# Nanobody substitutions against a winged helix-turn-helix regulator

The target is a winged helix-turn-helix transcriptional regulator from Hyphomicrobiales.

Target sequence: MPGRSKATTKLRRAQAEPAAPDDVDEAPPAALDMGPLSGLVGYVLRRAQLSVFDDFIKCFAPLGLRPAQFSALVLIDANPGRSQREIAAALGIQRPNFVAMMDQFERRGLARRLRSDTDRRTHALVLTDDGKRLLGEAETVVAVHEARVTARLGAKGRDALLNLLARL

Starting nanobody, numbered sequentially along the chain: EVQLLESGGGLVQPGGSLRLSCAASGRAISDYVMAWFRQAPGKERELVSEITFLGWTRYADSVKGRFTISRDNSKNTLYLQMNSLKPEDTAVYYCNAEEVSWVSSDQYWGQGTLVTVSS

In silico complex, binder last:
Amino acid sequence: MPGRSKATTKLRRAQAEPAAPDDVDEAPPAALDMGPLSGLVGYVLRRAQLSVFDDFIKCFAPLGLRPAQFSALVLIDANPGRSQREIAAALGIQRPNFVAMMDQFERRGLARRLRSDTDRRTHALVLTDDGKRLLGEAETVVAVHEARVTARLGAKGRDALLNLLARL
Amino acid sequence: EVQLLESGGGLVQPGGSLRLSCAASGRAISDYVMAWFRQAPGKERELVSEITFLGWTRYADSVKGRFTISRDNSKNTLYLQMNSLKPEDTAVYYCNAEEVSWVSSDQYWGQGTLVTVSS
């Protein structure tokens, strides 16, 4: 049950203590003075990351995809015929974990491991038609996700943020 | 590396309740998407419930309304409250921690705890 904290709750002092809990033990705490923590880049980055990834997980749940799986599908589609070793290395994913991910993709009919004519011990990775269709849906979902999480920044604010983060 | 240890399984009658616990060490559970999976004899392991970084939860259709996932970050412990248990809930229950990022989907598993629902 998501509680939306909308403007209607800001008009009364008796409702200055917001309570929009998730359905778990994490009841919202009373507002705390965060002191110097709000001035630390690492602290702010971690909190922002958690919020962005929560939104991604929620909107991608119907597609059954996690961020790393989305990344893998994107790279396989853009680089058909590459080996599991090459794709895993580019993503920074441990090879056994990537093999397990490929097992899942094959079970779902999203990707195939084709035998290489030049190296029988190596498989060439490609997306199936179903995999390409799912990726197309995922790209639409990503666009909505990105727009939502950056809405309060505006287009210029989003670009500025990306530029500043790249300089770290 | 996070290490996970489940407890709280046992034998219970249909309609009964159990609370499973998963004590974590080595890393804070707040860094992971936490989940419960289960595996019945002869079946594949299936997701029962998960809870995200900010507390969004989801449940398998077969357990909605009966099971509640929760966590206590101060105790580094994940919980599963199981009510109105049915014989089909009989399984080994596993705690899972998933590192979610653009470049990682590493998962860590506990040893499992057996739940038997039988008269």

Every structure here is a computed model, and every binding outcome is a prediction, not a measurement.

## Side chains in CDR2 and CDR3

With arginine in place of the binder's Thr57 and aspartate in place of Glu98, is predicted binding better, worse or the same?

Result: About the same. Neither residue at 57 holds a steady target contact. Asp98 gives up packing against the target's Arg66 but keeps the salt bridge, which may be what matters. The starting nanobody remains the working design.

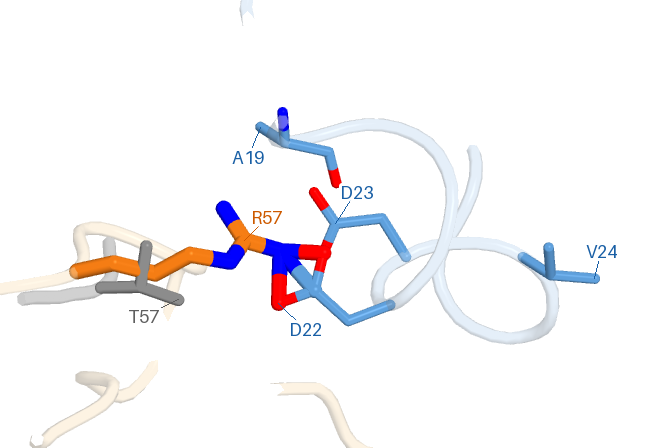
Arginine in place of Thr57, with target Ala19, Asp22, Asp23 and Val24; close-ups show old side chains gray, new ones orange and target residues blue. These views use one predicted model apiece and draw its polar contacts as dashes; only those that persist from model to model count as bonds in the text.

True or false: lysine in place of the binder's Val100 is expected to cost binding.

Result: True, the predicted loss is large. Val100 in CDR3 rests against the target's Ile57 and Pro67, whereas the mutant cannot be placed on the target with confidence. A long, charged side chain probably suits this nonpolar spot poorly.

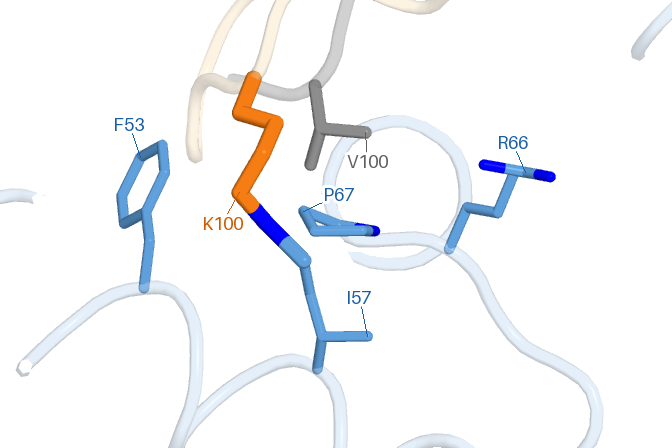
Lysine in place of Val100, with target Phe53, Ile57, Arg66 and Pro67.

Does modelled binding go up, go down or stay flat with aspartate in place of the binder's Glu50 and valine in place of Glu98?

Result: Down, sharply. Both glutamates form salt bridges with the target's Arg66. The shorter Asp50 hardly reaches it, and Val98 offers packing without charge. Losing both bridges is the likely cause, though this mutant cannot apportion the blame.

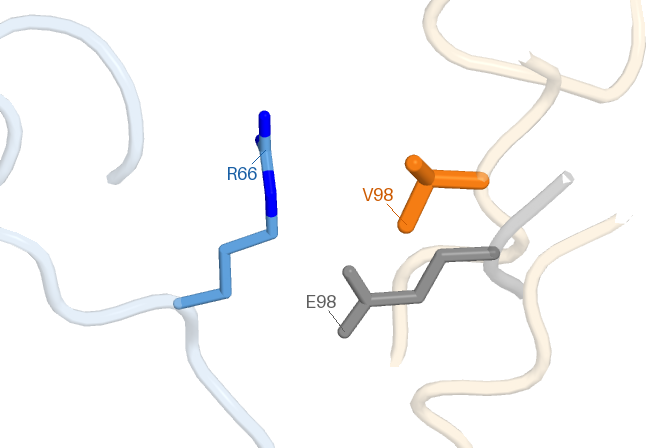
Valine in place of Glu98, with target Arg66.

## The CDR2 turn and the flank of CDR3

Is predicted binding impaired by aspartate in place of the binder's Gly55?

Result: No, it is preserved. Gly55 only brushes the target's Asp54, and the aspartate finds no lasting partner, so there seems little to gain or lose. Gly55 stays.

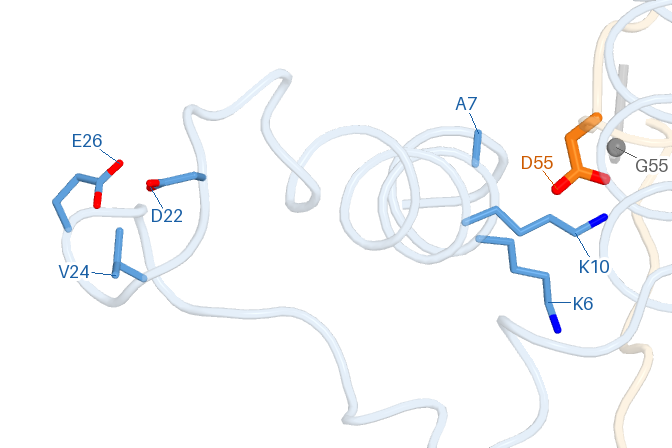
Aspartate in place of Gly55, with target Lys6, Ala7, Lys10, Asp22, Val24 and Glu26.

Is a mutant with aspartate in place of Gly55 and tyrosine in place of Trp56 predicted to bind better than the working design, worse or the same?

Result: About the same. The binder's Trp56 lies against the target's Lys58, while the smaller tyrosine only grazes Lys58 and Asp54. Asp55 lightly touches the target's Ala16 and Asp54. The thinner packing carries no evident cost, and neither substitution is kept.

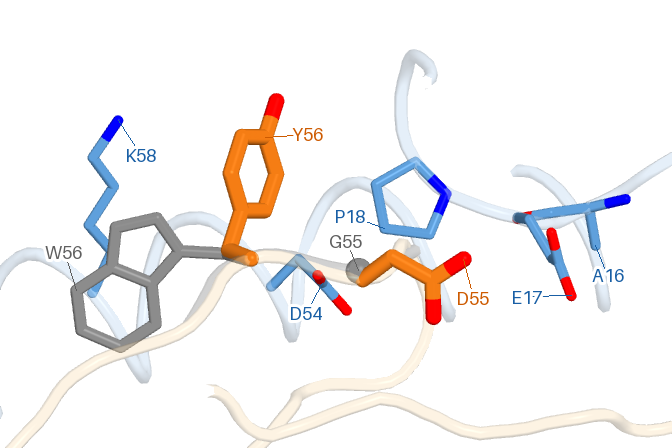
Tyrosine in place of Trp56 and aspartate in place of Gly55, with the old binder laid onto the new pose and target Ala16, Glu17, Pro18, Asp54 and Lys58.

True or false: serine in place of the binder's Asp106 would weaken modelled binding.

Result: False; binding is predicted to hold. Asp106 in CDR3 hydrogen-bonds to the target's Asn97, and serine makes no steady contact. That bond appears dispensable, although the working design keeps Asp106.

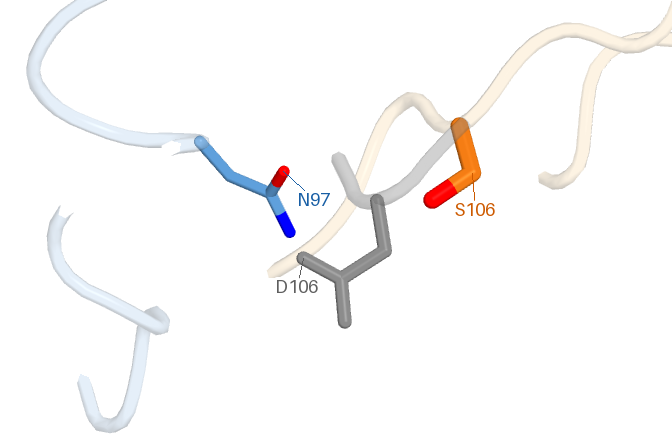
Serine in place of Asp106, with target Asn97.

Up, down or flat: what does glutamine in place of the binder's Gly55 do to predicted binding?

Result: Flat. The glancing contact with the target's Asp54 disappears and nothing steady replaces it. This position seems to accept a polar side chain without using it, and the working design is unchanged.

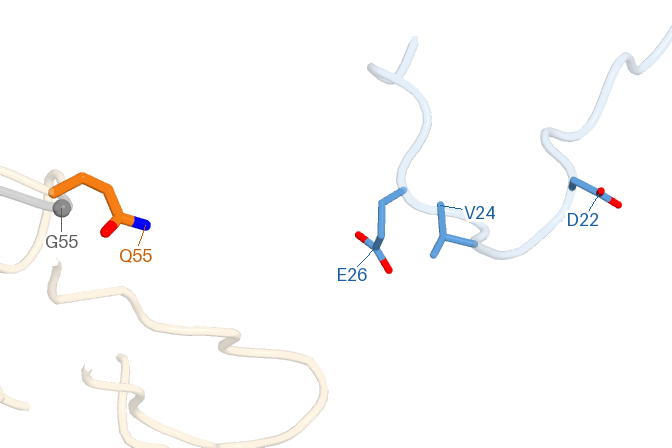
Glutamine in place of Gly55, with target Asp22, Val24 and Glu26.

## CDR2 along the target helix around Asp54

Is modelled binding impaired by lysine in place of the binder's Leu54?

Result: Not at all; it is enhanced. Leucine packs against the target's Leu50, Ser51 and Asp54. Lysine gives up Leu50, keeps the other two and the backbone hydrogen bond to Asp54, and adds a hydrogen bond to Ser51. Its long carbon chain and charged tip plausibly suit this polar stretch of helix.

As the pose shifts, the binder's Phe53 also settles against the target's Asp54, and Trp56 against the target's Ala61. Lys54 joins the working design.

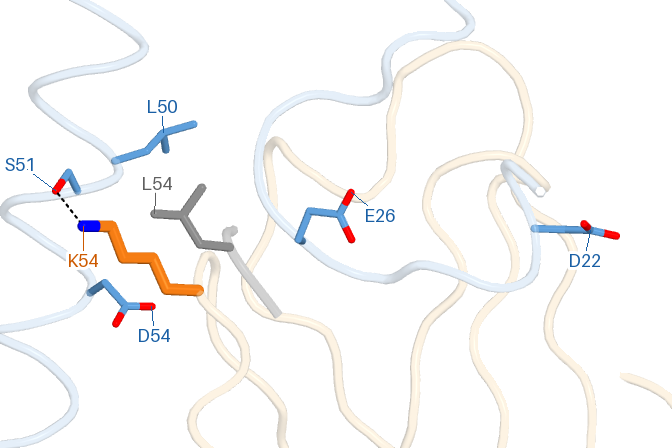
Lysine in place of Leu54, with target Asp22, Glu26, Leu50, Ser51 and Asp54.

With isoleucine in place of the binder's Phe53, is predicted binding better, worse or the same?

Result: Worse. The ring lies across the target's Leu50, Phe53 and Asp54. Isoleucine keeps the backbone hydrogen bond but packs against Leu50 alone, and the binder's Trp56 slips off Ala61. A compact, branched side chain probably covers too little of the helix.

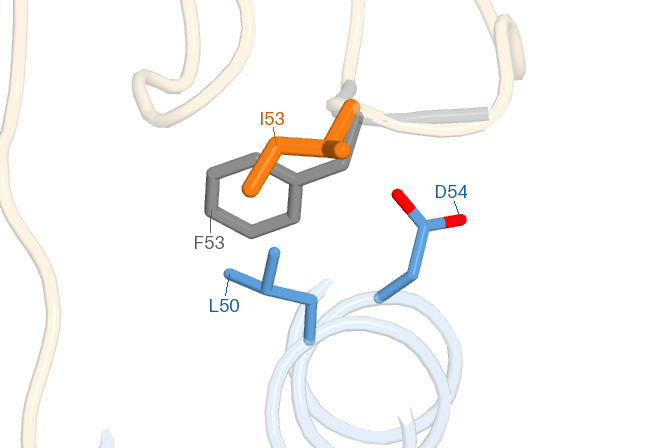
Isoleucine in place of binder Phe53, with the old binder laid onto the new pose and target Leu50 and Asp54.

True or false: glutamine in place of the binder's Trp56 is expected to cost binding.

Result: True, predicted binding falls. Glutamine trades packing on the target's Lys58 and Ala61 for a hydrogen bond to Asp54. The binder's Phe53 also loses its packing on Asp54, while Val103 gains the target's Gly92. Since tyrosine was tolerated in an earlier double mutant, an aromatic ring may be what helps here.

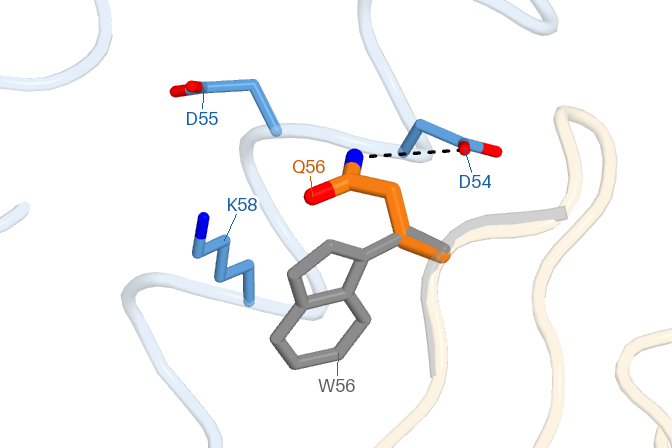
Glutamine in place of Trp56, with the old binder laid onto the new pose and target Asp54, Asp55 and Lys58.

Up, down or flat: how does tyrosine in place of the binder's Phe53 affect modelled binding?

Result: Up. Tyrosine retains the packing on the target's Leu50 and Asp54 and the backbone hydrogen bond, but loses packing on the target's Phe53. The pose shifts and the hydroxyl shows no new bond, so the contacts do not explain the gain. Tyr53 joins Lys54 in the working design.

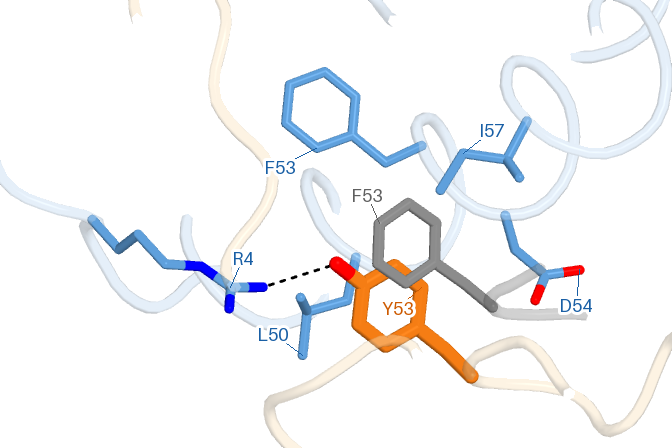
Tyrosine in place of binder Phe53, with target Arg4, Leu50, Phe53, Asp54 and Ile57.

## CDR1 and the target's arginines

Is predicted binding impaired by glutamate in place of the binder's Asp31?

Result: No, it is preserved. Asp31 in CDR1 forms a salt bridge with the target's Arg46, which the longer glutamate only skims. A nearby negative charge may be enough, or the bridge may contribute little. Asp31 stays.

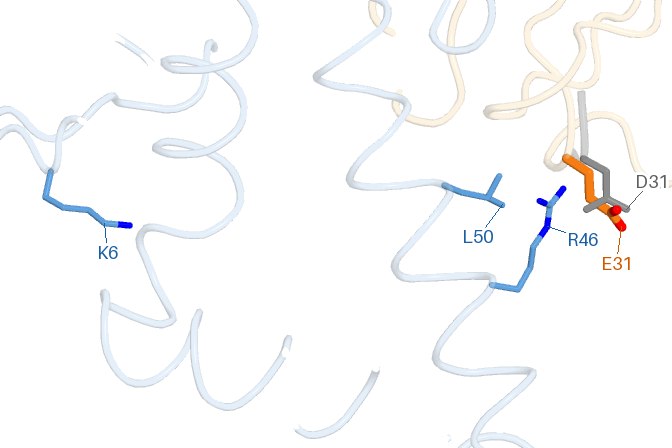
Glutamate in place of Asp31, with target Lys6, Arg46 and Leu50.

Is threonine in place of the binder's Ala28 better, worse or the same for predicted binding?

Result: About the same. Neither side chain engages the target steadily, so the added hydroxyl and methyl apparently have nothing to work on. Ala28 stays.

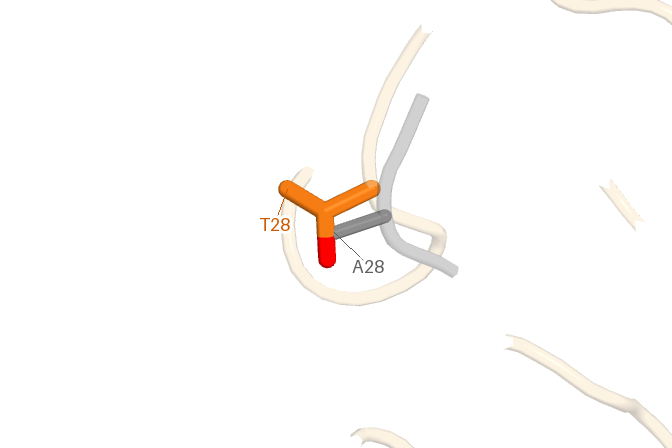
Threonine in place of Ala28, with no target residue near enough to draw.

True or false: glutamine in place of the binder's Glu98 would reduce modelled binding.

Result: True, and the predicted drop is steep. Glutamine is nearly the same shape and still hydrogen-bonds to the target's Arg66, but the salt bridge and packing are gone. The binder's Tyr53 also loses its packing on Asp54. Aspartate was tolerated here and valine featured in a large loss, which points to negative charge as the requirement.

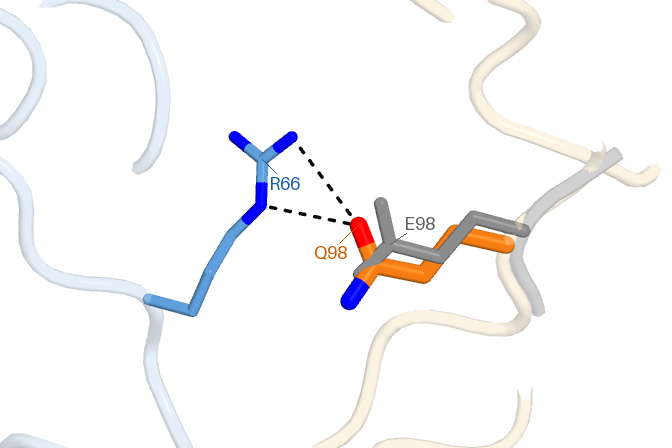
Glutamine in place of Glu98, with target Arg66.

Does predicted binding go up, go down or stay flat with tryptophan in place of the binder's Asp31 and isoleucine in place of Gly55?

Result: Down. Tryptophan leans on the target's Arg46 but cannot form a salt bridge, and Ile55 finds no steady contact. The binder's Arg27 moves away from the like-charged Arg46, without rescuing the mutant. The missing acid may be responsible, but so may a branched residue in the CDR2 turn.

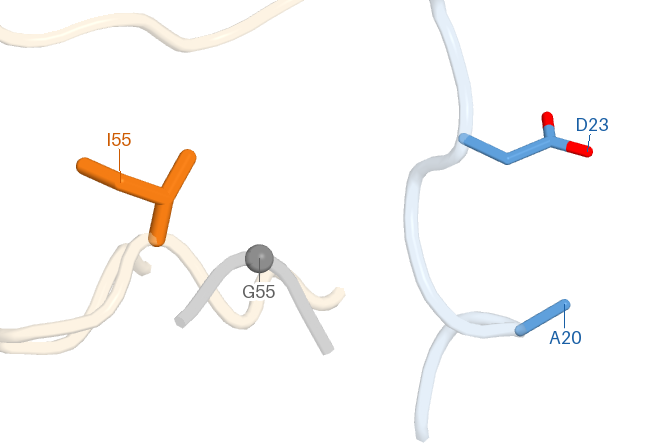
Isoleucine in place of Gly55, with target Ala20 and Asp23.

Is modelled binding impaired by aspartate in place of the binder's Ser30 and leucine in place of Tyr32?

Result: Not at all; it improves. Ser30 only brushes the target's Leu50, and Tyr32, Asp30 and Leu32 all lack steady contacts. In the shifted pose, however, the binder's Asp31 packs against the target's Arg46 and Leu50, and Tyr53 against Ile57. The pair may act indirectly by reseating CDR1, and neither can be credited alone. Both enter the working design.

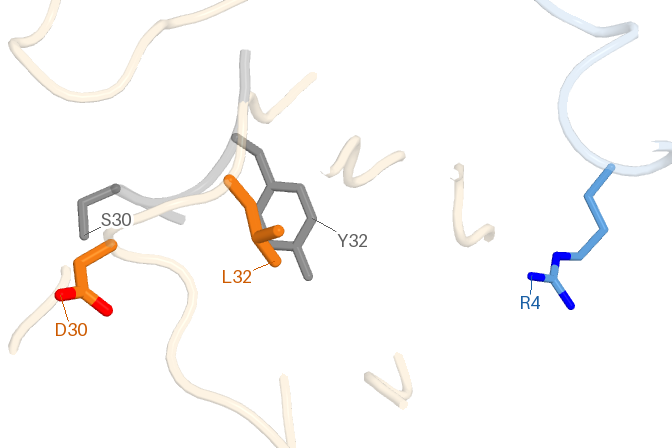
Aspartate in place of Ser30 and leucine in place of Tyr32, with target Arg4.

## CDR3 and CDR2 near the target's Phe53 and Ile57

With tyrosine in place of the binder's Ser101, is predicted binding better, worse or the same?

Result: Much worse. Both residues make only light contact with the target's Phe53, Pro67 and Ala68, yet the mutant adopts a different pose. Those contacts do not explain the loss; possibly the bulky ring does not fit the original arrangement of CDR3.

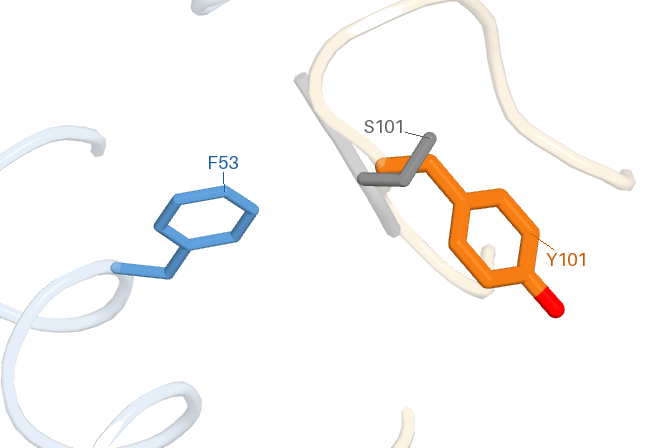
Tyrosine in place of Ser101, with target Phe53.

True or false: serine in place of the binder's Thr52, together with asparagine in place of Lys54, is expected to cost binding.

Result: True, predicted binding weakens. Serine keeps the hydrogen bond to the target's Asp54 but, lacking threonine's methyl, loses packing on Ile57. Asparagine keeps its contacts with Asp54 but no longer bonds to or packs against Ser51. Either loss could matter, and neither substitution is kept.

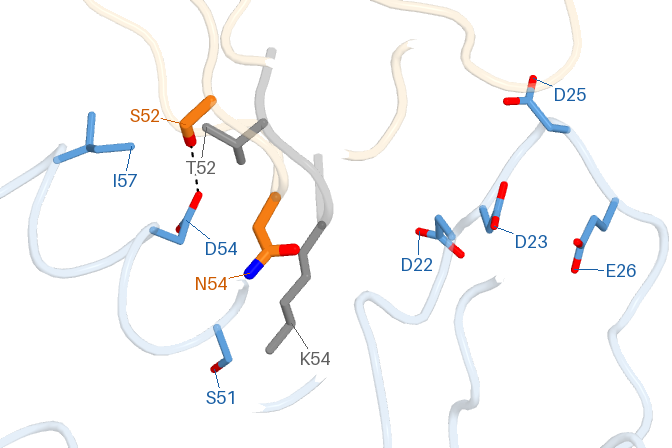
Asparagine in place of Lys54 and serine in place of Thr52, with target Asp22, Asp23, Asp25, Glu26, Ser51, Asp54 and Ile57.

## What the target wants from a binder

The best design carries Asp30, Leu32, Tyr53 and Lys54. It is predicted to bind far better than the starting nanobody, and its interface is modelled with confidence.

Final sequence: EVQLLESGGGLVQPGGSLRLSCAASGRAIDDLVMAWFRQAPGKERELVSEITYKGWTRYADSVKGRFTISRDNSKNTLYLQMNSLKPEDTAVYYCNAEEVSWVSSDQYWGQGTLVTVSS

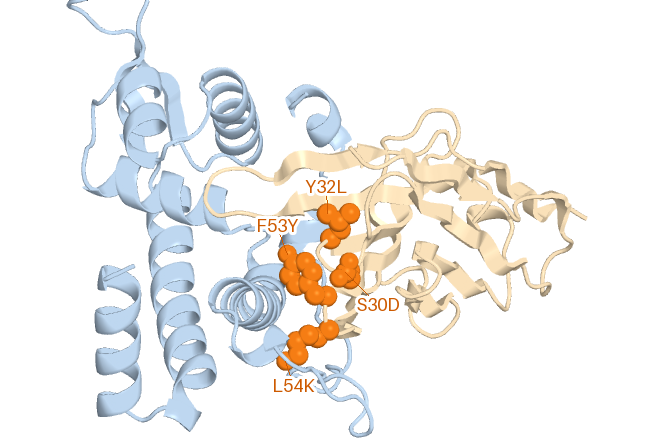
The whole final complex, with the target pale blue, the binder pale orange and side chains that differ from the start as orange spheres.

The predictions favor acids facing the target's arginines. Negative charge at binder position 98 is the clearest need, with Glu50 sharing the target's Arg66. Asp31 pairs with Arg46, though the evidence for its importance is weaker. The neighboring Asp30 and Leu32 help as a pair, apparently indirectly.

Along the target helix from Leu50 to Ala61, the models favor aromatic rings at binder positions 53 and 56, with tyrosine the best tried at 53. They also favor lysine at 54, reaching the target's Ser51, while Thr52 and the CDR2 backbone hydrogen-bond to the target's Asp54.

In CDR3, Val100 and the untested Trp102 together cover the target's nonpolar Phe53, Ile57 and Pro67. Binder positions 28, 55, 57 and 106 tolerate the polar substitutions tried but offer no predicted gain.

The predictions argue against neutralizing position 98, putting lysine at 100 or a bulky ring at 101, and giving up the aromatic rings at 53 and 56.